User: What is the target, and where does the binder sit on it?

Model: The target is cytochrome c oxidase assembly factor 6. Its site is largely helical, with aromatic side chains lying among arginines and lysines. All structures and outcomes here are computed, with none measured experimentally.

User: The target sequence is: MSAPNASQRKACWDARDELWKCLDVNKDLTSACEKHQREFEANCPAQWVKYFSKRRDFLKYKEKIEKEGYEPTEGASKL
The starting minibinder, 72 residues long, is: SLENMSREEKIALLSKKLKEIKKELENGEDFDIVYEKAEKIMFEFLQVVKGPTDIEMQELMDKFNKLLEKYQ

The two are predicted to dock like this:
Amino acid sequence: MSAPNASQRKACWDARDELWKCLDVNKDLTSACEKHQREFEANCPAQWVKYFSKRRDFLKYKEKIEKEGYEPTEGASKL
Amino acid sequence: SLENMSREEKIALLSKKLKEIKKELENGEDFDIVYEKAEKIMFEFLQVVKGPTDIEMQELMDKFNKLLEKYQ
């Protein structure tokens, strides 16, 4: 019972890692990593695909904010 | 339900559940069982996260992920 869940879980998280490595090398160019994306989606339950995709989006957003400064709210000042 | 809670209440609840999951893992509970519990919590809260600007919620969700990575 637990062994099949562990194996399925490993396949999903490993496929995520391989996709993220490909994206890192290719500067997030998704067209360069389409096979990795398909493997990720094939090996992970849909909700984990959504979760990990949103986690990567969050990390990329956070990186963008740090490079460009904060969101303008009160003024046009930039860092 | 979560949608009726304030943001501060959601953060407090998610933080509490993270501590509970962490304690279960530290106590050697069956990882497959704990993973399934954590999954349910993470996916429930994923539905109410507003997006990348919801920093505190996103960081707590990330802590769940890191905790599971550590023990699997």
What does p.Glu39Ser + p.Gln72Asn do to the binder?

Model: Computed binding goes down relative to the template, meaning the best design so far, here the start. Binder Glu39 lies against target Trp48 and hydrogen-bonds to it, whereas the short serine hardly reaches it. Asn72 keeps the contact with target Trp13 and adds a hydrogen bond to target Arg9, but binder Tyr35 loses its bond to Trp13.

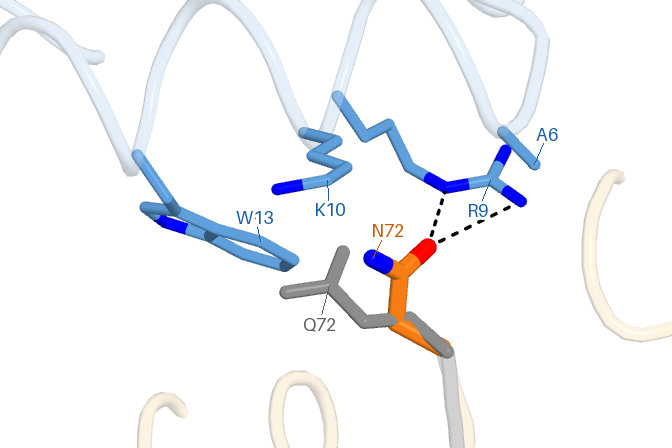
The p.Gln72Asn edit near target Arg9 and Trp13, with the old side chain gray, the new one orange and target residues blue. Here and below, any dashes link polar atoms that lie close in one sampled model; the discussion ignores those that don't recur across predictions.

User: What about p.Tyr35Arg + p.Glu69Val?

Model: This is a far poorer predicted binder. In the template, Tyr35 touches target Arg9, Trp13 and Trp48, while Glu69 forms a salt bridge with target Arg16. The new design has no reliable placement, so repulsion between binder Arg35 and target Arg9 is only a possible cause.

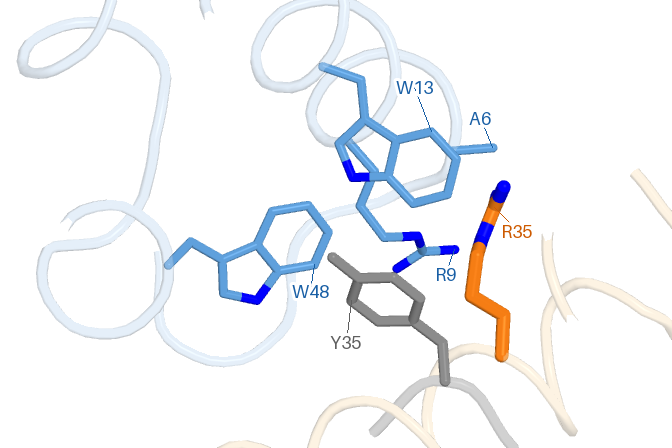
The p.Tyr35Arg edit beside target Arg9, Trp13 and Trp48.

User: And p.Asp32Gln + p.Gln72Tyr?

Model: The pair is expected to reduce affinity sharply. Binder Asp32's salt bridge to target Arg9 gives way to neutral glutamine's hydrogen bonds with Arg9 and the target's Pro4 backbone. Tyr72 touches target Lys10 as well as Trp13, but binder Tyr35 loses its bond to Trp13. Both lost interactions may matter.

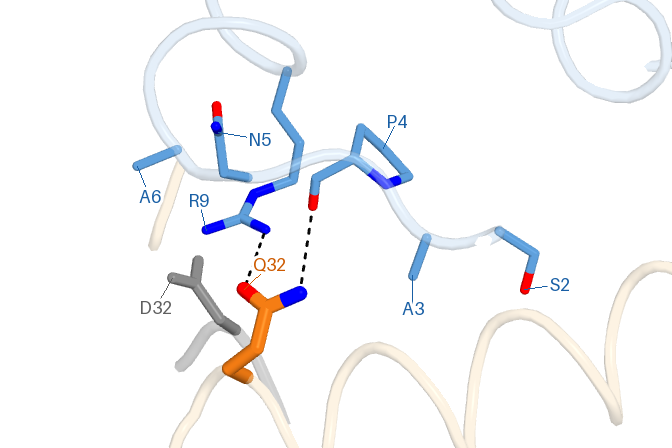
The p.Asp32Gln edit with target Pro4 and Arg9.

User: How does p.Glu39Ile + p.Gln72Ile fare?

Model: Computed binding goes down steeply. The isoleucines still rest on target Trp48 and Trp13, respectively, but a hydrocarbon side chain cannot replace Glu39's hydrogen bond to Trp48. This suggests that contact alone is insufficient at one or both positions.

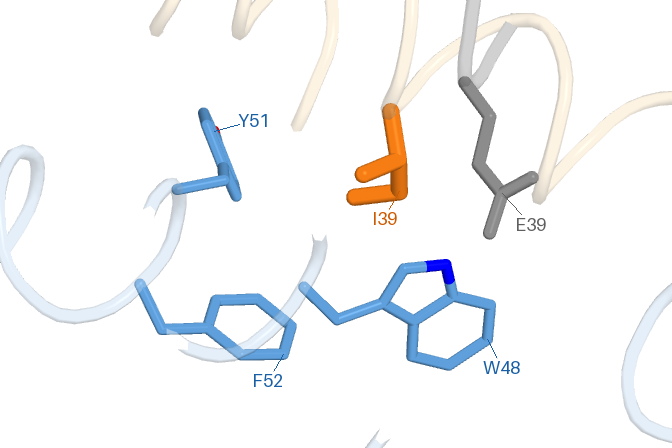
The p.Glu39Ile edit near target Trp48, Tyr51 and Phe52.

User: What happens with p.Asp32Phe + p.Leu46Gln?

Model: By the model, it is much less likely to bind. The edits remove the charge paired with target Arg9 and replace a leucine lying against target Lys50, Tyr51 and Lys54. The resulting complex is too uncertain to show what either new side chain does.

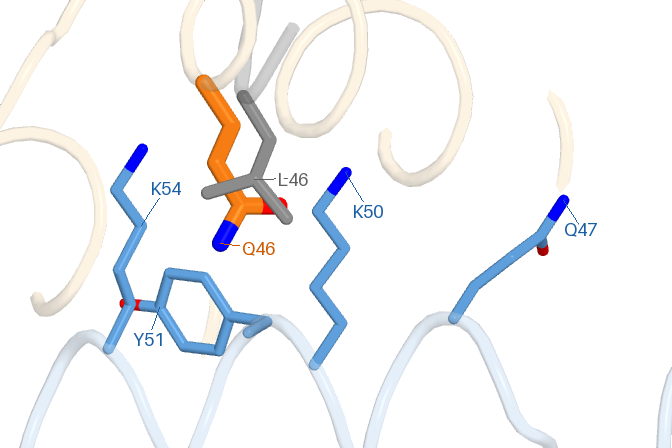
The p.Leu46Gln edit among target Gln47, Lys50, Tyr51 and Lys54.

User: And p.Phe31Gln + p.Tyr35Trp?

Model: That makes a much poorer predicted binder. Binder Phe31 leans on target Arg9, while glutamine finds no lasting partner. Trp35 retains tyrosine's neighbours but lacks its hydrogen bonds to target Trp13 and Trp48. Either loss could contribute.

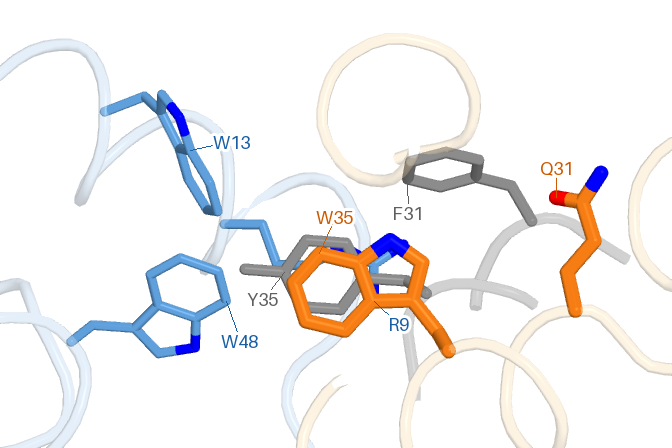
The p.Phe31Gln + p.Tyr35Trp edits beside target Arg9, Trp13 and Trp48.

User: What does p.Pro52Met + p.Asn65Trp do?

Model: It is expected to reduce affinity greatly. Met52 touches target Tyr61 as proline does, while Trp65 trades target Arg55 for Phe52. Binder Thr53 and Leu68 lose their contacts with target Tyr61 and Trp13, respectively, so the bulky ring or the altered loop may disturb its neighbours.

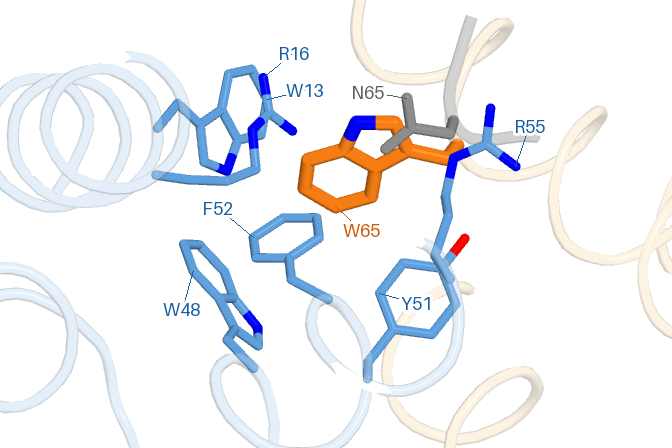
The p.Asn65Trp edit among target Trp13, Tyr51, Phe52 and Arg55.

User: How about p.Asp32Tyr + p.Glu69Gln?

Model: Computed binding goes far down. The binder gives up the acids that pair with target Arg9 and Arg16, plausibly weakening its attraction to this basic patch. No dependable arrangement emerges from which to read new contacts.

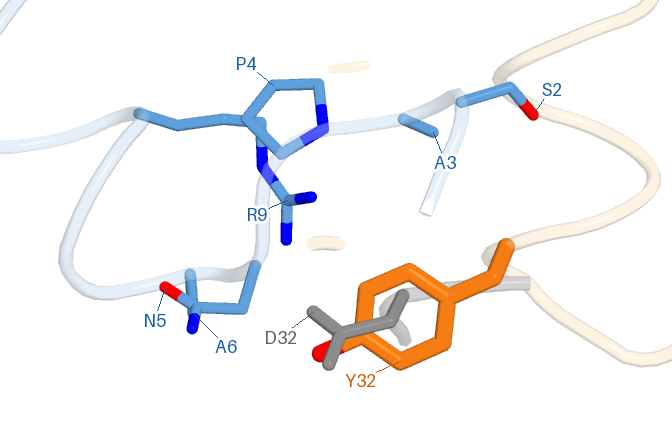
The p.Asp32Tyr edit near target Pro4, Ala6 and Arg9.

User: And p.Phe43Met + p.Asn65Gln?

Model: Computed binding goes up, and this design becomes the template. Met43 preserves phenylalanine's contacts with target Gln47 and Trp48. Gln65, one methylene longer than asparagine, reaches target Phe52 while keeping Trp13, Tyr51 and Arg55. That reach may help, though the edits are not separated. Binder Tyr35's hydrogen bond to target Trp13 disappears, so it seems dispensable.

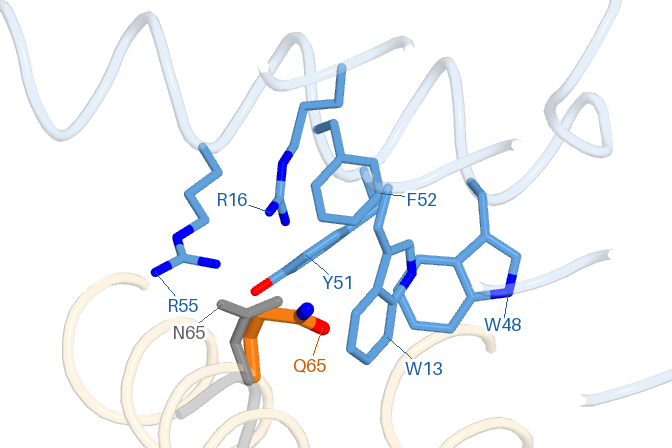
The p.Asn65Gln edit among target Trp13, Tyr51, Phe52 and Arg55.

User: On that template, what does p.Tyr35Lys + p.Glu39Ser do?

Model: The design is far less likely to bind, by the model. Lys35 puts a positive charge near target Arg9 in place of aromatic packing, and position 39 bonds to the target's Pro4 backbone instead of Trp48. The binder shifts: its Glu36 takes over Arg9 from Asp32, and its Met42 leaves target Tyr51.

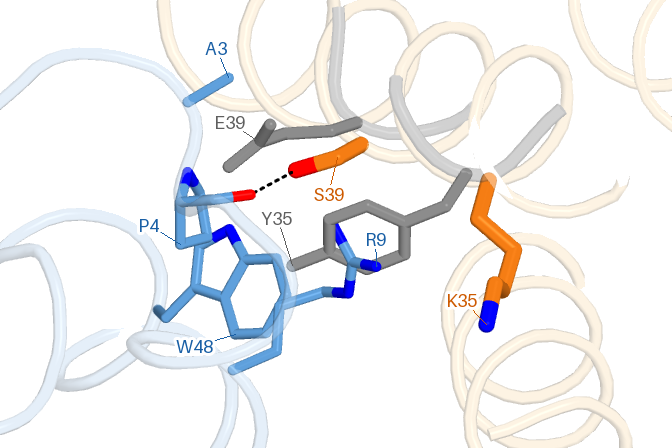
The p.Tyr35Lys + p.Glu39Ser edits near target Pro4, Arg9 and Trp48, with the old binder overlaid on the new pose.

User: What about p.Ile55Val + p.Glu69Tyr?

Model: Computed binding is essentially unchanged, and the template stays. Val55 meets target Phe58 and Pro72 instead of Tyr61. Tyr69 remains against target Trp13 and exchanges salt bridges with target Arg16 and Arg55 for a hydrogen bond to Asp17. Binder Gln65 now bonds to Arg16, perhaps compensating.

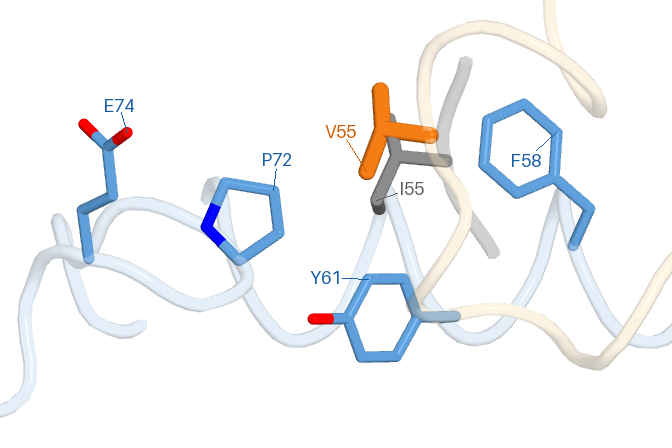
The p.Ile55Val edit beside target Phe58, Tyr61 and Pro72.

User: And p.Gln58Ala + p.Glu69Ile?

Model: These edits are expected to reduce affinity severely. Alanine removes most of a side chain that rests on target Phe58, and isoleucine offers neither glutamate's charge nor tyrosine's hydroxyl. Those are tentative explanations, since the binder cannot be placed with confidence.

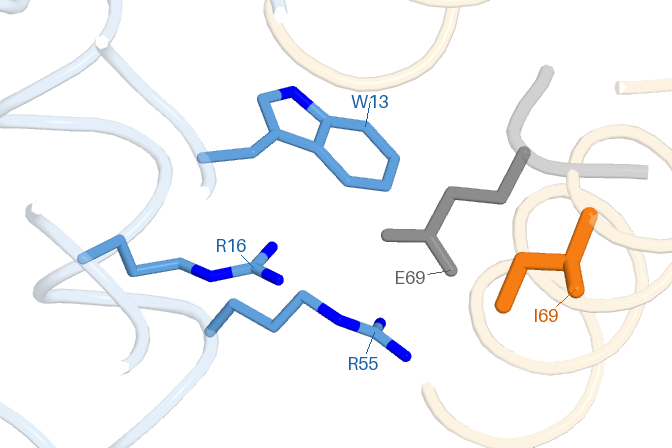
The p.Glu69Ile edit near target Trp13, Arg16 and Arg55.

User: How does p.Pro52Phe + p.Glu69Asn fare?

Model: It is a far poorer predicted binder. Replacing the proline beside target Tyr61 may loosen the binder's loop, and asparagine cannot form salt bridges with target Arg16 and Arg55. The new contacts remain unresolved.

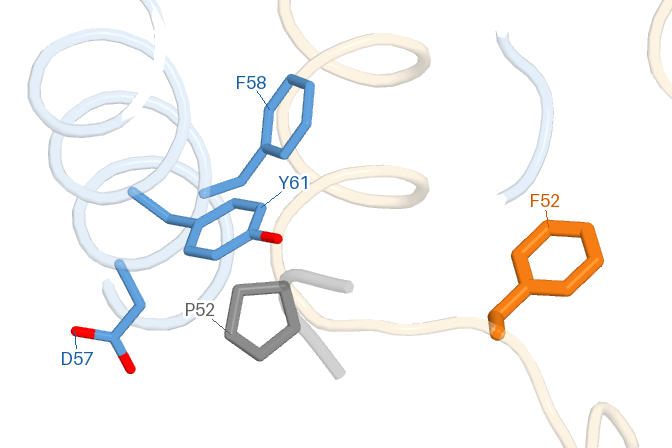
The p.Pro52Phe edit near target Asp57, Phe58 and Tyr61, with the variant overlaid on the template's pose.

User: What happens with p.Met43Ser + p.Gln65Tyr?

Model: Computed binding goes down a long way. Ser43 keeps target Gln47 but loses Trp48. Tyr65 retains glutamine's neighbours and hydrogen-bonds to target Arg16, while binder Glu69 loses its bridge to that arginine and binder Tyr35 leaves target Trp13. As with tryptophan, a ring at 65 may unsettle nearby contacts.

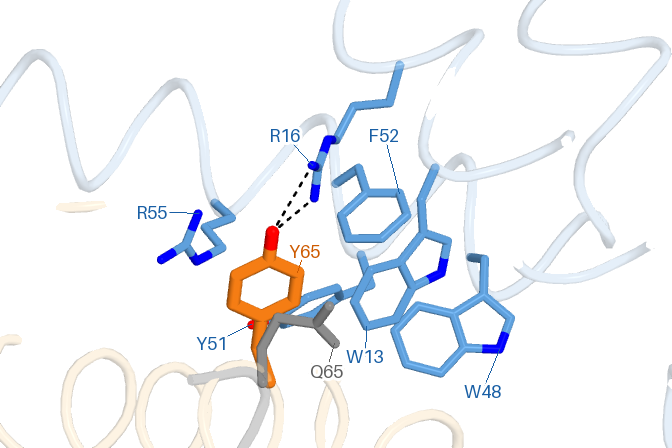
The p.Gln65Tyr edit among target Trp13, Arg16, Tyr51 and Phe52.

User: And p.Leu46Asn + p.Ile55Tyr?

Model: This pair is expected to enhance affinity, and both edits join the template. Asn46 gives up target Lys50, stays against Tyr51 and makes a backbone hydrogen bond with Lys54. Where isoleucine touches target Tyr61, binder Tyr55 spans target Phe58, Lys62 and Pro72. A broad ring plausibly suits their nonpolar surfaces, although either edit could supply the gain.

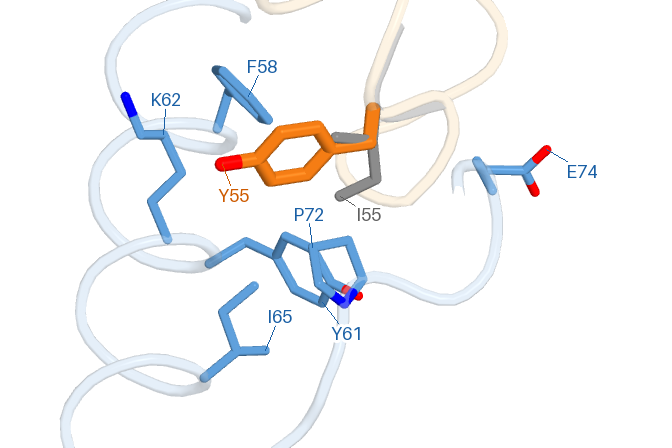
The p.Ile55Tyr edit beside target Phe58, Tyr61, Lys62 and Pro72.

User: From there, what does p.Asn46Leu + p.Gln58Phe do?

Model: The model makes it less likely to bind. Leu46 regains target Lys50 but drops the backbone bond with Lys54. The new phenylalanine touches target Tyr51, Lys54, Arg55 and Phe58, yet sacrifices glutamine's hydrogen bonds to Arg55. Wider packing apparently does not repay the lost polar contacts.

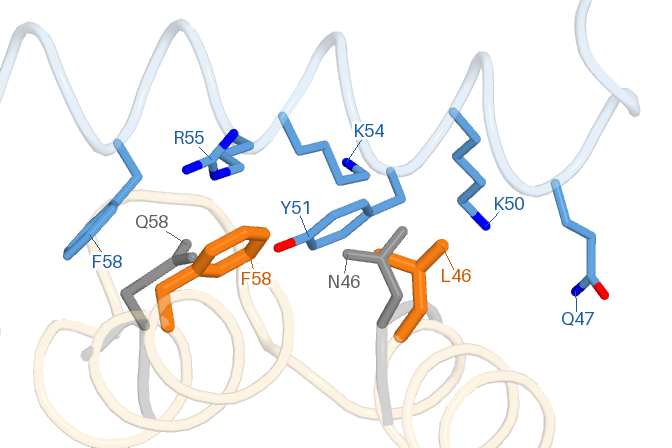
The p.Asn46Leu + p.Gln58Phe edits along target Lys50, Tyr51, Lys54, Arg55 and Phe58.

User: How about p.Met61Glu + p.Asp62Lys?

Model: Computed binding goes down heavily. Binder Met61 lies against target Tyr51, and Asp62 pairs with target Arg55. The edits would put a charge against that ring and a like charge beside the arginine, but no trustworthy complex is available to confirm this.

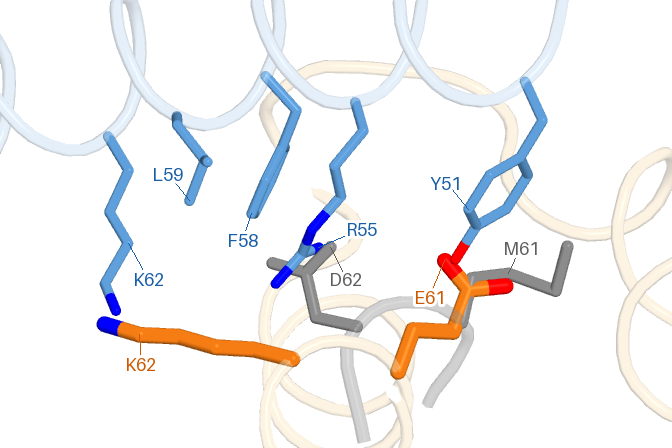
The p.Met61Glu + p.Asp62Lys edits near target Tyr51, Arg55 and Phe58.

User: And p.Arg7Trp + p.Asp62Glu?

Model: The result is a much poorer predicted binder. Binder position 7 has no persistent target contact before or after. Glu62 keeps the salt bridge to target Arg55, though it no longer touches target Phe58. These contacts do not explain so large a drop.

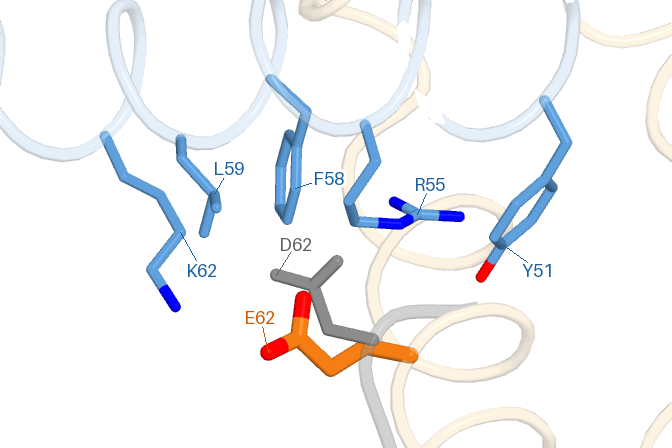
The p.Asp62Glu edit beside target Arg55 and Phe58.

User: What about p.Asn46Trp + p.Tyr55Leu?

Model: It is expected to reduce affinity markedly. Trp46 touches target Tyr51 and Lys54 without the backbone bond. Leu55 only grazes target Phe58 and misses Lys62 and Pro72, while binder Gln58 loses a hydrogen bond to target Arg55. Leucine may be too small for this patch.

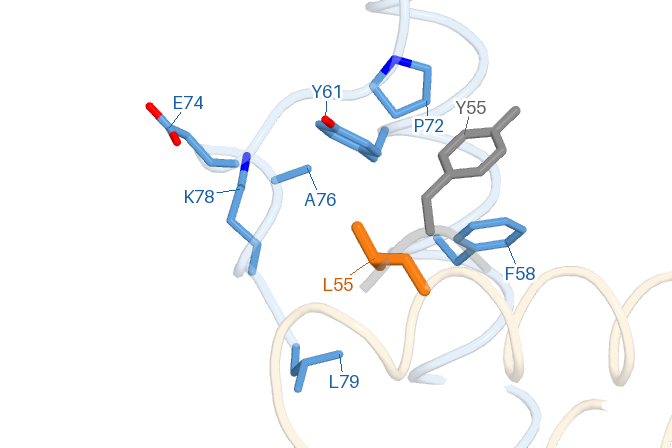
The p.Tyr55Leu edit near target Phe58, Tyr61 and Pro72.

User: Which design is best overall?

Model: The one carrying p.Phe43Met + p.Leu46Asn + p.Ile55Tyr + p.Asn65Gln is a far better predicted binder than the start, with a confidently modelled interface.
Its sequence is: SLENMSREEKIALLSKKLKEIKKELENGEDFDIVYEKAEKIMMEFNQVVKGPTDYEMQELMDKFQKLLEKYQ

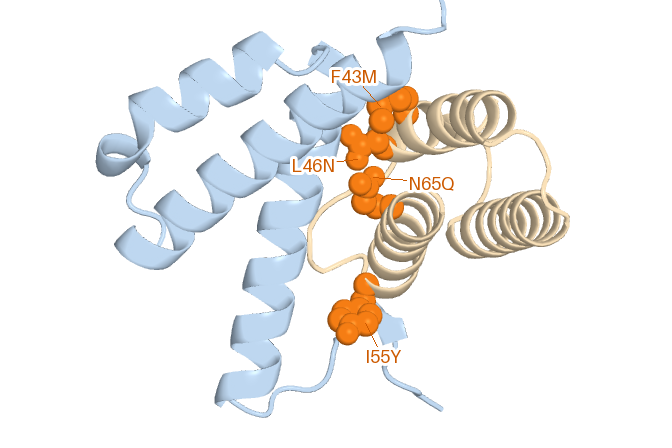
The whole final complex, with the target pale blue, the binder pale orange and side chains that differ from the start as orange spheres.

User: What does this target want from a binder?

Model: The predictions favor covering its aromatic residues while giving its basic ones polar partners. Since the edits come in pairs, individual preferences are inferences.

On the binder's second helix, they favor Phe31 and Tyr35 against target Arg9, with the tyrosine also reaching both tryptophans of the site. Glu39 supplies a hydrogen bond to target Trp48, flexible Met42 and Met43 cover target Trp48 and Tyr51, and small, polar Asn46 sits by target Lys54.

In the binder's loop and third helix, they favor Pro52 against target Tyr61, a broad ring at 55 against target Phe58, and nonpolar Met61 on target Tyr51. Binder Gln58 and Asp62 offer target Arg55 hydrogen bonds and a negative charge, while Gln65 fits among target Trp13, Tyr51 and Phe52. Binder Glu69 pairs with target Arg16, though tyrosine is tolerated there alongside p.Ile55Val.

The predictions disfavor positive charge at binder positions 35 and 62, bulky rings at 65, and replacing Glu39 or Pro52. Every design that replaces binder Asp32 also fares badly, although its salt bridge is absent from the final interface. Extra packing that costs existing polar contacts is generally a poor trade for computed binding.